# Shaping a minibinder for an iron-molybdenum cofactor biosynthesis protein

The target is a bacterial dinitrogenase iron-molybdenum cofactor biosynthesis protein: MKIAISAEGNNIEARVDPRFGRCEYFAITSEDKDQWEHISNPGASAGGGAGIHTAQELVNRKVEYVLTGRIGPNAMDVLQAAGIKVYTGASGTVREAFEQYKNGLLTQSSTANASPHEGMGRGRK

The starting design is a 74-residue minibinder: NEEVRDQRQFVEAARQATAKYGRMMRAVKAAGKDEAEYQRLKRVVKAFKMLLKKEQKLLRRMEREDARERRRNN

Computed backbone of the complex, before any changes:
């Protein structure tokens, strides 16, 4: 069982990154092994379509569960098609979010909780 | 228009993903060794095809609105 958590850094004491599509890292672990792999998210620097690129990364790695703060509808649709279950509202550190998941404190969501294209800038500097 | 540009990038990303997973799906089917993976990729391709259709419709609407806004400002 492979679980991915959106993260601001490459270790389990890093904060959960509440953004699914543009998070800096994913922390990936097996529920039964207490071993962590940390990867950079290629979607973090993508232009339009960041959530699509991010979702592809997790699909390719055959992740089964995602813990994150917010996720847009496009990314949600792709993850669900791949059989990936999404838990929203994760917070604190990566380690804390994993414990929340294990203790049944996170809500699995079938609906997005971020607007489409969240992070699309109107702001040119 | 930056919103239109970002939406074009979304459409292009969805188009590229559809093609990529389509190629992967066909390769897995041709190898004939992992039916579960084939079925999973088939669902993913369908999801990207539906996403592409939806985002293209949105892009067309955004382009019409952008053109209308430019006429008001000219």

The site on the target combines a glycine-rich loop (Gly47 to Gly49) with helical stretches running from Ile52 to Asn60 and from Asn74 to Ala82. The binder meets it with two helices. All structures and outcomes here are computed, so they are plausible predictions that no experiment has checked.

Mutations are always in the binder. Each round is built on, and compared with, the reference: the best design so far.

## The glycine loop and the helical face

Round 1: Would the A13L+F48L variant bind less well than the starting design?

Prediction: Yes, far less well. In the reference, binder Ala13 on helix 1 rests against target Ile52, while binder Phe48 on helix 2 covers target Ile52, Gln56 and Val78. The variant cannot be placed reliably on the target. Crowding at position 13 or lost coverage at 48 could be responsible.

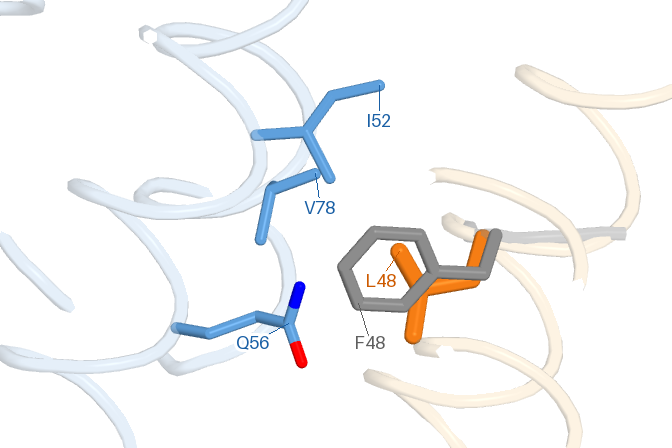
F48L laid onto the earlier design's pose near target Ile52, Gln56 and Val78, with the old side chain gray, the new one orange and target residues blue. Only one of the repeated predictions is pictured each time, with dashes for its possible hydrogen bonds; only those that persist from model to model count as bonds in the text.

Round 2: Does D6L+F10T represent an improvement in binding?

Prediction: Yes, an improvement. Binder Asp6 touches only target Met120, whereas Leu6 also lies against Gly47 and Gly48. Binder Phe10 spreads over target Gly48, Gly49, His117 and Met120; the smaller Thr10 concentrates on Gly49 and hydrogen-bonds to its backbone. Glycines leave their backbone accessible, which may suit a short hydroxyl side chain, although neither mutation can be credited alone. Both enter the reference.

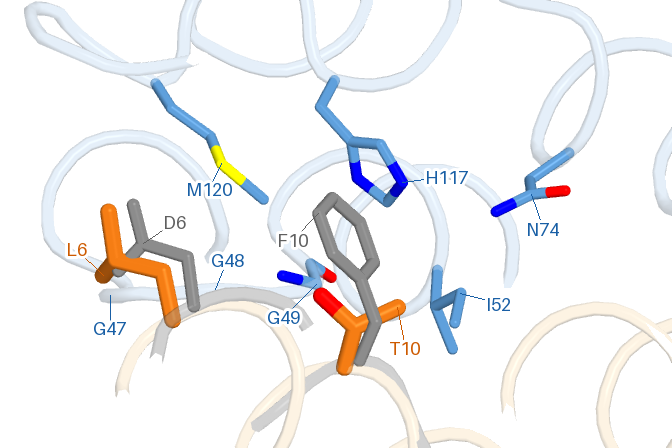
D6L+F10T with target Gly47 to Gly49, His117 and Met120.

Round 3: What does K20L+V44Y do to binding?

Prediction: It impairs binding severely. Binder position 20 only grazes the target as either lysine or leucine. Binder Val44 sits against target Ala82, and Tyr44 extends to Val59, bonding to its backbone. Nearby, however, binder Arg40 loses target Ala82 and ends up near the like-charged Lys62, and binder Tyr21 loses its hydrogen bond to target Gln56. The bulky ring may be displacing its neighbors, though it is not tested alone.

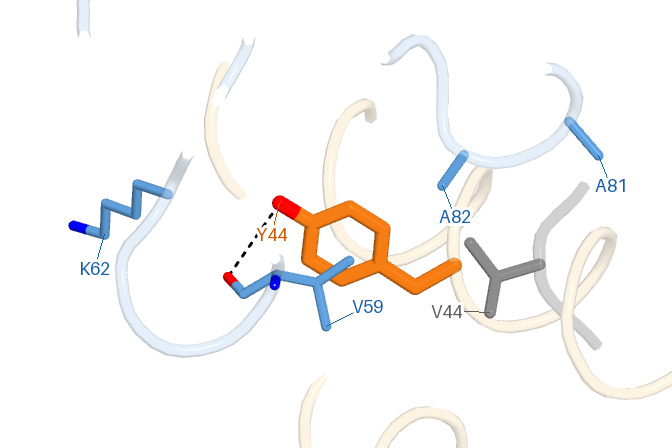
V44Y with target Val59, Lys62, Ala81 and Ala82.

Round 4: Which direction does affinity move with R43F+F48E?

Prediction: Sharply downward. No dependable bound arrangement emerges. Phenylalanine cannot supply the side-chain hydrogen bond that binder Arg43 offers the backbone of target Ala81, and Glu48 puts a charge where the binder's ring lay against target Gln56 and Val78. Either change could be costly.

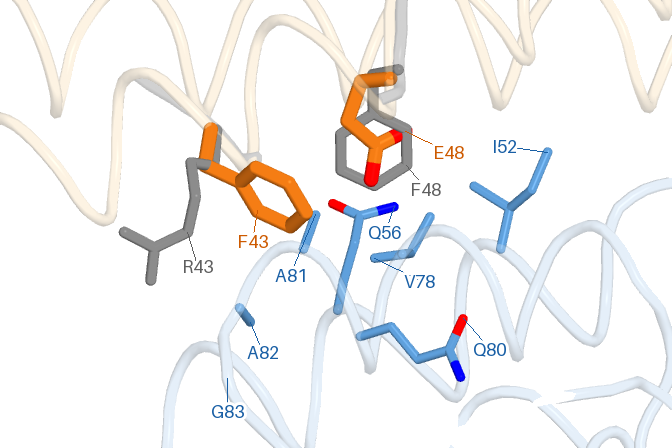
R43F+F48E laid onto the earlier design's pose, near target Gln56, Val78 and Ala81.

## Charges and polar groups around the rim

Round 5: Does L6R+K20T make this a better binder?

Prediction: No, it is much the same. Binder Arg6 keeps the leucine's contact with target Gly47 but gives up Gly48 and Met120. Binder Thr20 drops the lysine's faint contact with target Gln56 and Asn60. The wider reach of Leu6 seems dispensable, though the reference retains it.

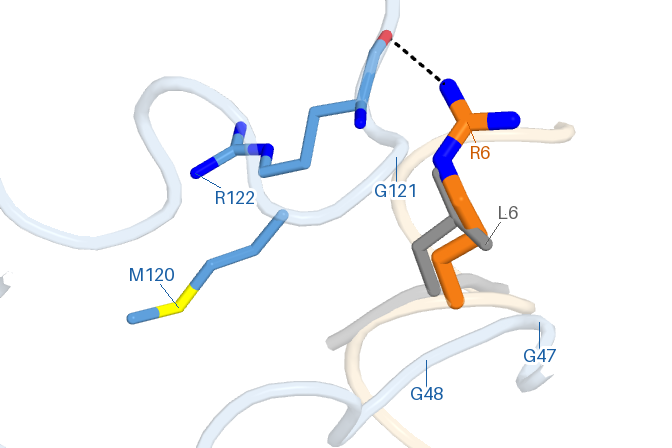
L6R with target Gly47, Gly48 and Met120.

Round 6: How does affinity change with R40G?

Prediction: It falls. Binder Arg40 hydrogen-bonds to the backbone of target Val59 and Ala82, and glycine holds no lasting contact. Binder Arg43 also loses its grip on target Ala81. Arginine's long reach and hydrogen-bond donors suit exposed carbonyls, and glycine may additionally loosen the helix. Arg40 stays.

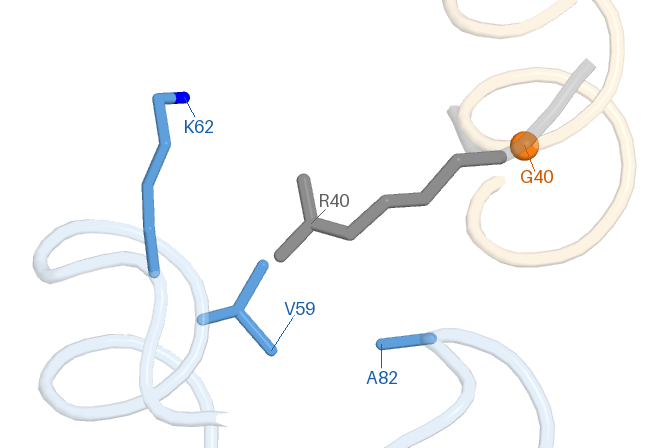
R40G with target Val59, Lys62 and Ala82.

Round 7: Would the A47R variant bind less well than the reference?

Prediction: No, about as well. Binder Ala47 scarcely reaches target Asp77, Val78 and Ala81, while arginine lies against them all. No salt bridge to Asp77 appears, and the cost of ordering a flexible side chain may cancel the extra contact. The reference keeps alanine.

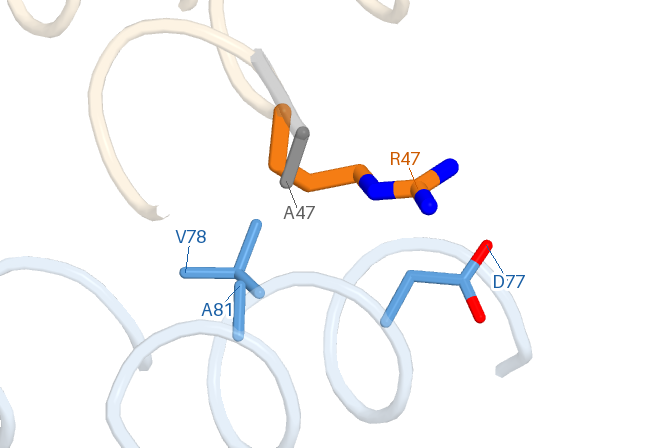
A47R with target Asp77, Val78 and Ala81.

Round 8: Is Q9E+Y21F an improvement?

Prediction: No, binding is neither better nor worse. Binder Glu9 bonds to the backbone of target Gly48, as glutamine does. Binder Phe21 loses the tyrosine's hydrogen bonds to target Gln56 and Asn60 but still leans on Gln56 and Val59, suggesting that the ring matters more than its hydroxyl. Neither mutation is kept.

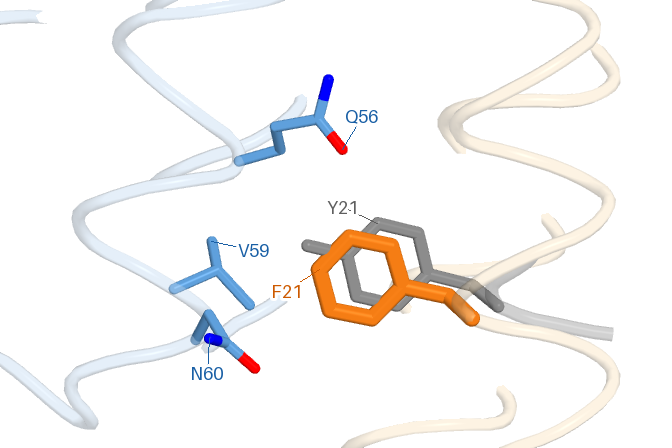
Y21F with target Gln56, Val59 and Asn60.

## The Asn74 patch and the flanks

Round 9: What does L51I do to binding?

Prediction: It enhances binding. On helix 2, binder Leu51 touches target Ile52 and Asn74, whereas Ile51 keeps only Asn74. Isoleucine branches closer to the backbone and might fit more comfortably, but the contacts alone do not explain the gain. L51I joins D6L+F10T in the reference.

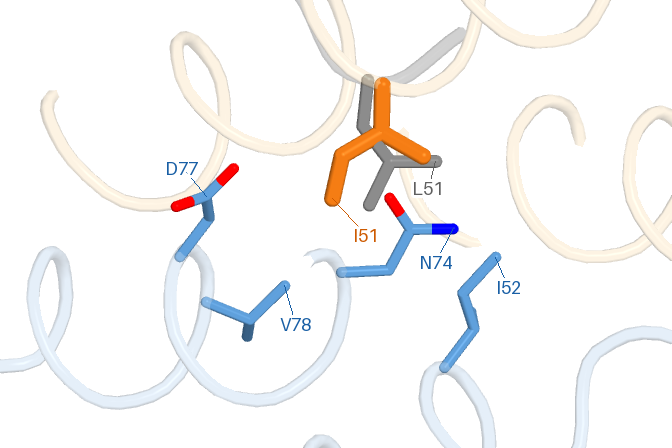
L51I with target Ile52, Asn74, Asp77 and Val78.

Round 10: Which way does affinity move with Q9K?

Prediction: Nowhere; it stays about level. Binder Gln9 hydrogen-bonds to the backbone of target Gly48. Lysine gives up that bond and lies along both Gly47 and Gly48, apparently an even trade, so Gln9 remains.

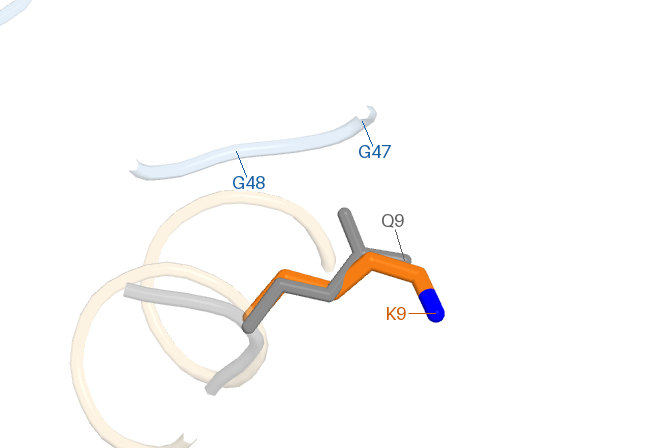
Q9K with target Gly47 and Gly48.

Round 11: Does M62L make a better binder?

Prediction: No, it is essentially no different. Binder position 62 lies far along helix 2, where neither methionine nor leucine engages the target consistently. The mutation is set aside.

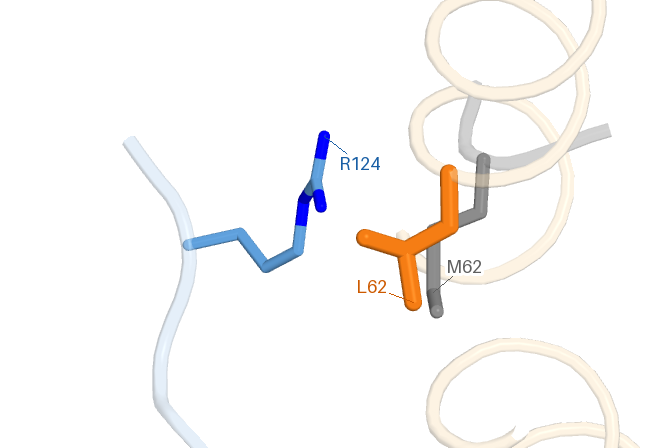
M62L with target Arg124.

Round 12: What change in affinity results from K20Y?

Prediction: Affinity holds steady. Like the lysine it replaces, binder Tyr20 only brushes target Gln56 and Asn60. This position seems too peripheral for a ring to help, and Lys20 stays.

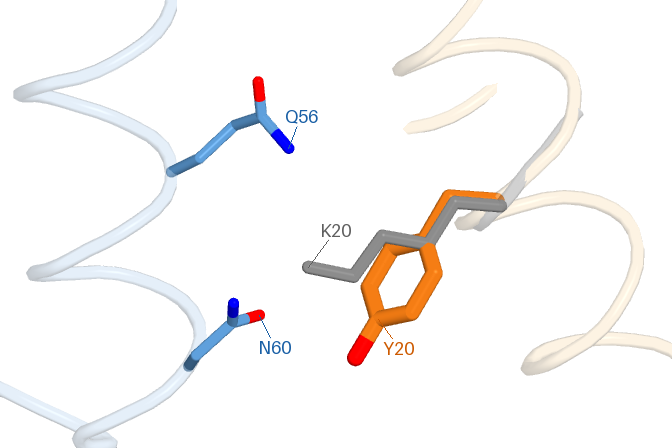
K20Y with target Gln56 and Asn60.

Round 13: Would Y21I+I51E bind less well than the reference?

Prediction: Yes, far less well. Binder Ile21 hardly reaches target Gln56 and Val59, losing the tyrosine's packing along with its hydrogen bonds. Binder Glu51 keeps target Asn74 but also brings a charge against nonpolar Ile52 and Val78. Binder Ala13, Arg40 and Arg43 each lose contact with the target in some measure, although Lys54 gains a salt bridge to target Asp77. Both the missing ring and the cost of shielding a carboxylate from water are plausible causes.

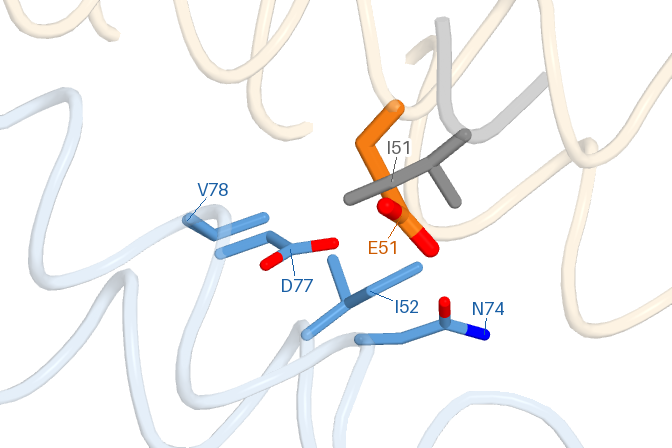
I51E with target Ile52, Asn74, Asp77 and Val78.

## Around Ile52 and Val78, and out to the target's tail

Round 14: Does E3D+F48L improve binding?

Prediction: No, it is neither better nor worse. Binder Glu3 has no stable partner on the target, while Asp3 forms a salt bridge with target Arg124. Binder Leu48 keeps the phenylalanine's contact with target Val78 but loses Gln56. These effects could be small or could cancel, and the reference stands.

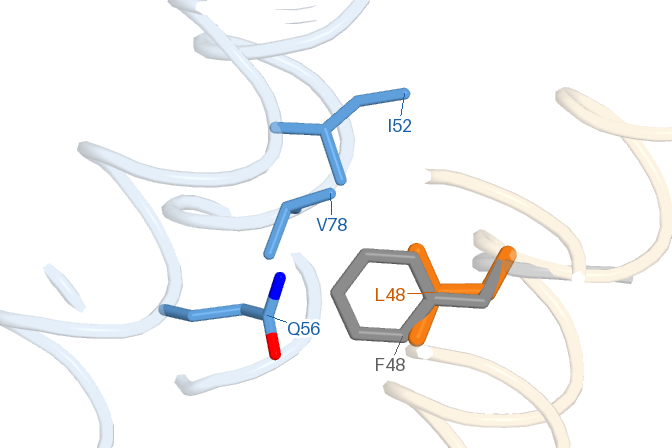
F48L, from E3D+F48L, with target Ile52, Gln56 and Val78.

Round 15: What effect does A13G have on binding?

Prediction: It leaves binding about unchanged. The methyl group of binder Ala13 nestles against target Ile52 and His53, which glycine only skims. Elsewhere, binder Leu58 picks up target His117. The methyl seems to be optional, though alanine is retained.

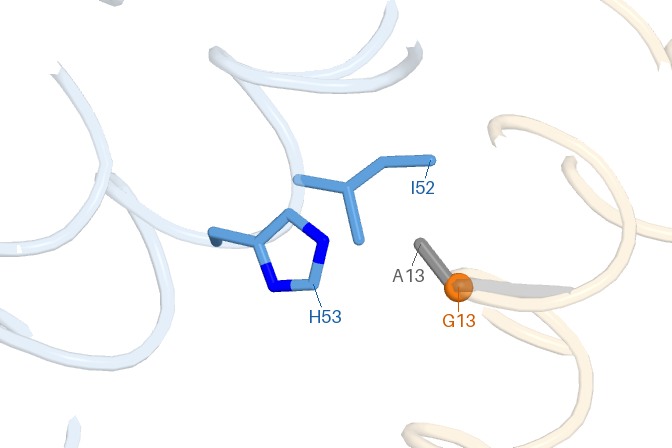
A13G with target Ile52 and His53.

Round 16: Where does L58W take the affinity?

Prediction: It stays put. Binder Leu58 makes no persistent contact, while the larger tryptophan reaches target Arg124. That residue lies near the end of the chain, where mobility may make a contact worth little. Leu58 remains.

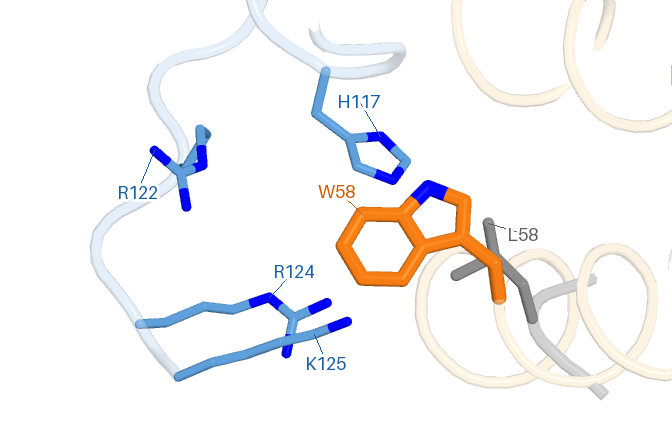
L58W with target His117, Arg122, Arg124 and Lys125.

Round 17: Does F48L alone make this a better binder?

Prediction: No, it is about the same. Binder Leu48 again holds target Val78 and lets go of Gln56, so the ring appears unnecessary, though the reference keeps it. This points to A13L as the likelier problem in round 1, with the caveat that the rest of the binder has changed since then.

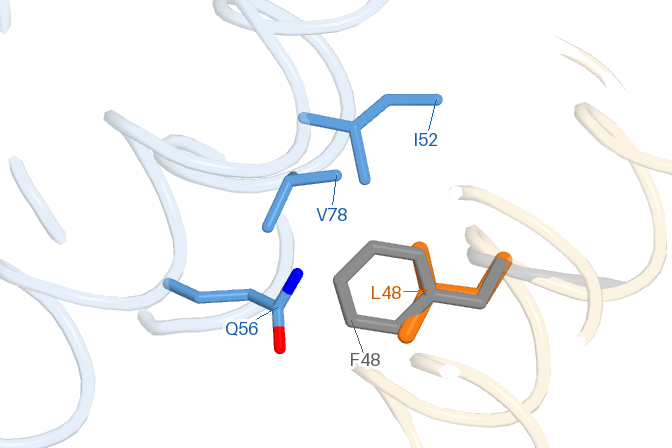
F48L with target Ile52, Gln56 and Val78.

Round 18: How does affinity respond to Y38H?

Prediction: It holds steady. Neither side chain at binder position 38, on helix 2, keeps up contact with the target. Binder Ile51 gains a contact with target Ile52 without evident benefit, and the mutation is not carried forward.

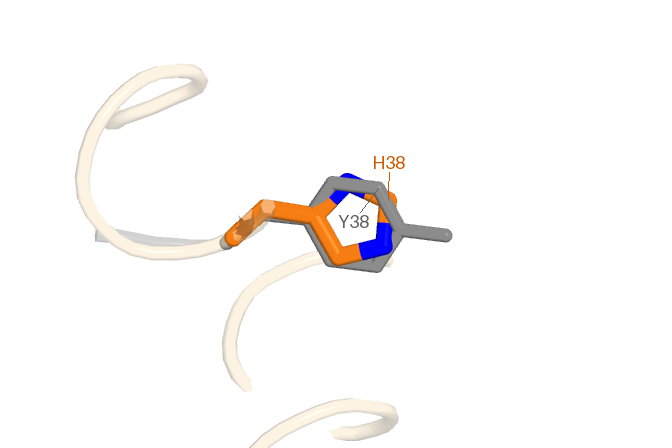
Y38H, with no target residue close enough to be drawn.

Round 19: Would Q7M+F48L bind less well than the reference?

Prediction: No, about as well. Binder Met7 reaches target His117, where Gln7 has no regular contact, and binder Leu48 once more keeps target Val78 without Gln56. The added contact brings no net advantage, so the reference is unchanged.

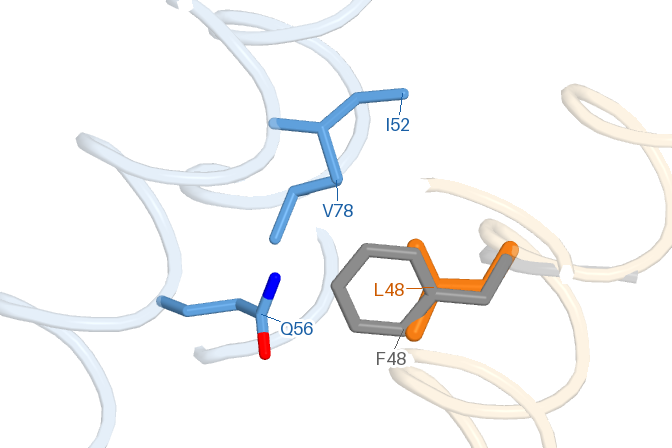
F48L, from Q7M+F48L, with target Ile52, Gln56 and Val78.

## What this target wants from a binder

The best design in the series carries D6L+F10T+L51I and is predicted to bind far better than the start: NEEVRLQRQTVEAARQATAKYGRMMRAVKAAGKDEAEYQRLKRVVKAFKMILKKEQKLLRRMEREDARERRRNN

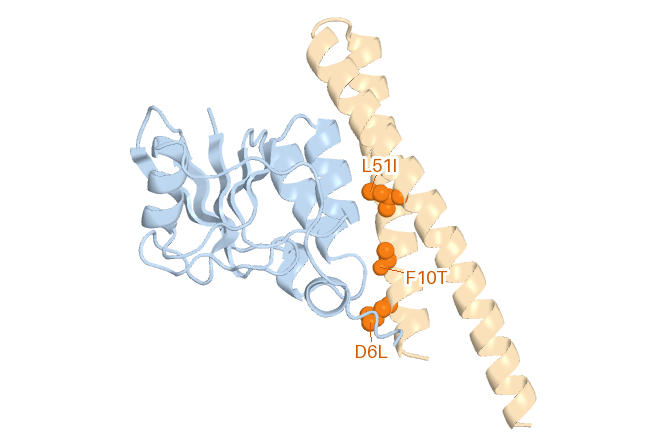
The whole final complex, with the target pale blue, the binder pale orange and side chains that differ from the start as orange spheres.

On binder helix 1, the predictions favor Leu6 and Thr10 as a pair against the target's glycine loop, with the threonine bonding to the backbone of Gly49. Binder position 13 is probably best kept small opposite target Ile52 and His53. Binder position 21 appears to want an aromatic ring, tyrosine or phenylalanine, over target Gln56 and Val59.

On helix 2, they favor binder Arg40 reaching the backbone of target Val59 and Ala82. Binder Arg43 and a compact Val44 also look worth keeping, although that evidence comes from paired mutations. Binder position 48 accepts phenylalanine or leucine against target Val78, and position 51 does best with isoleucine beside target Asn74.

The predictions argue against glycine at binder position 40 and, less directly, against bulk at 13 or 44, loss of the ring at 21, and negative charge at 48 or 51. Extra contacts at the rim or along the target's tail bring no clear predicted gain.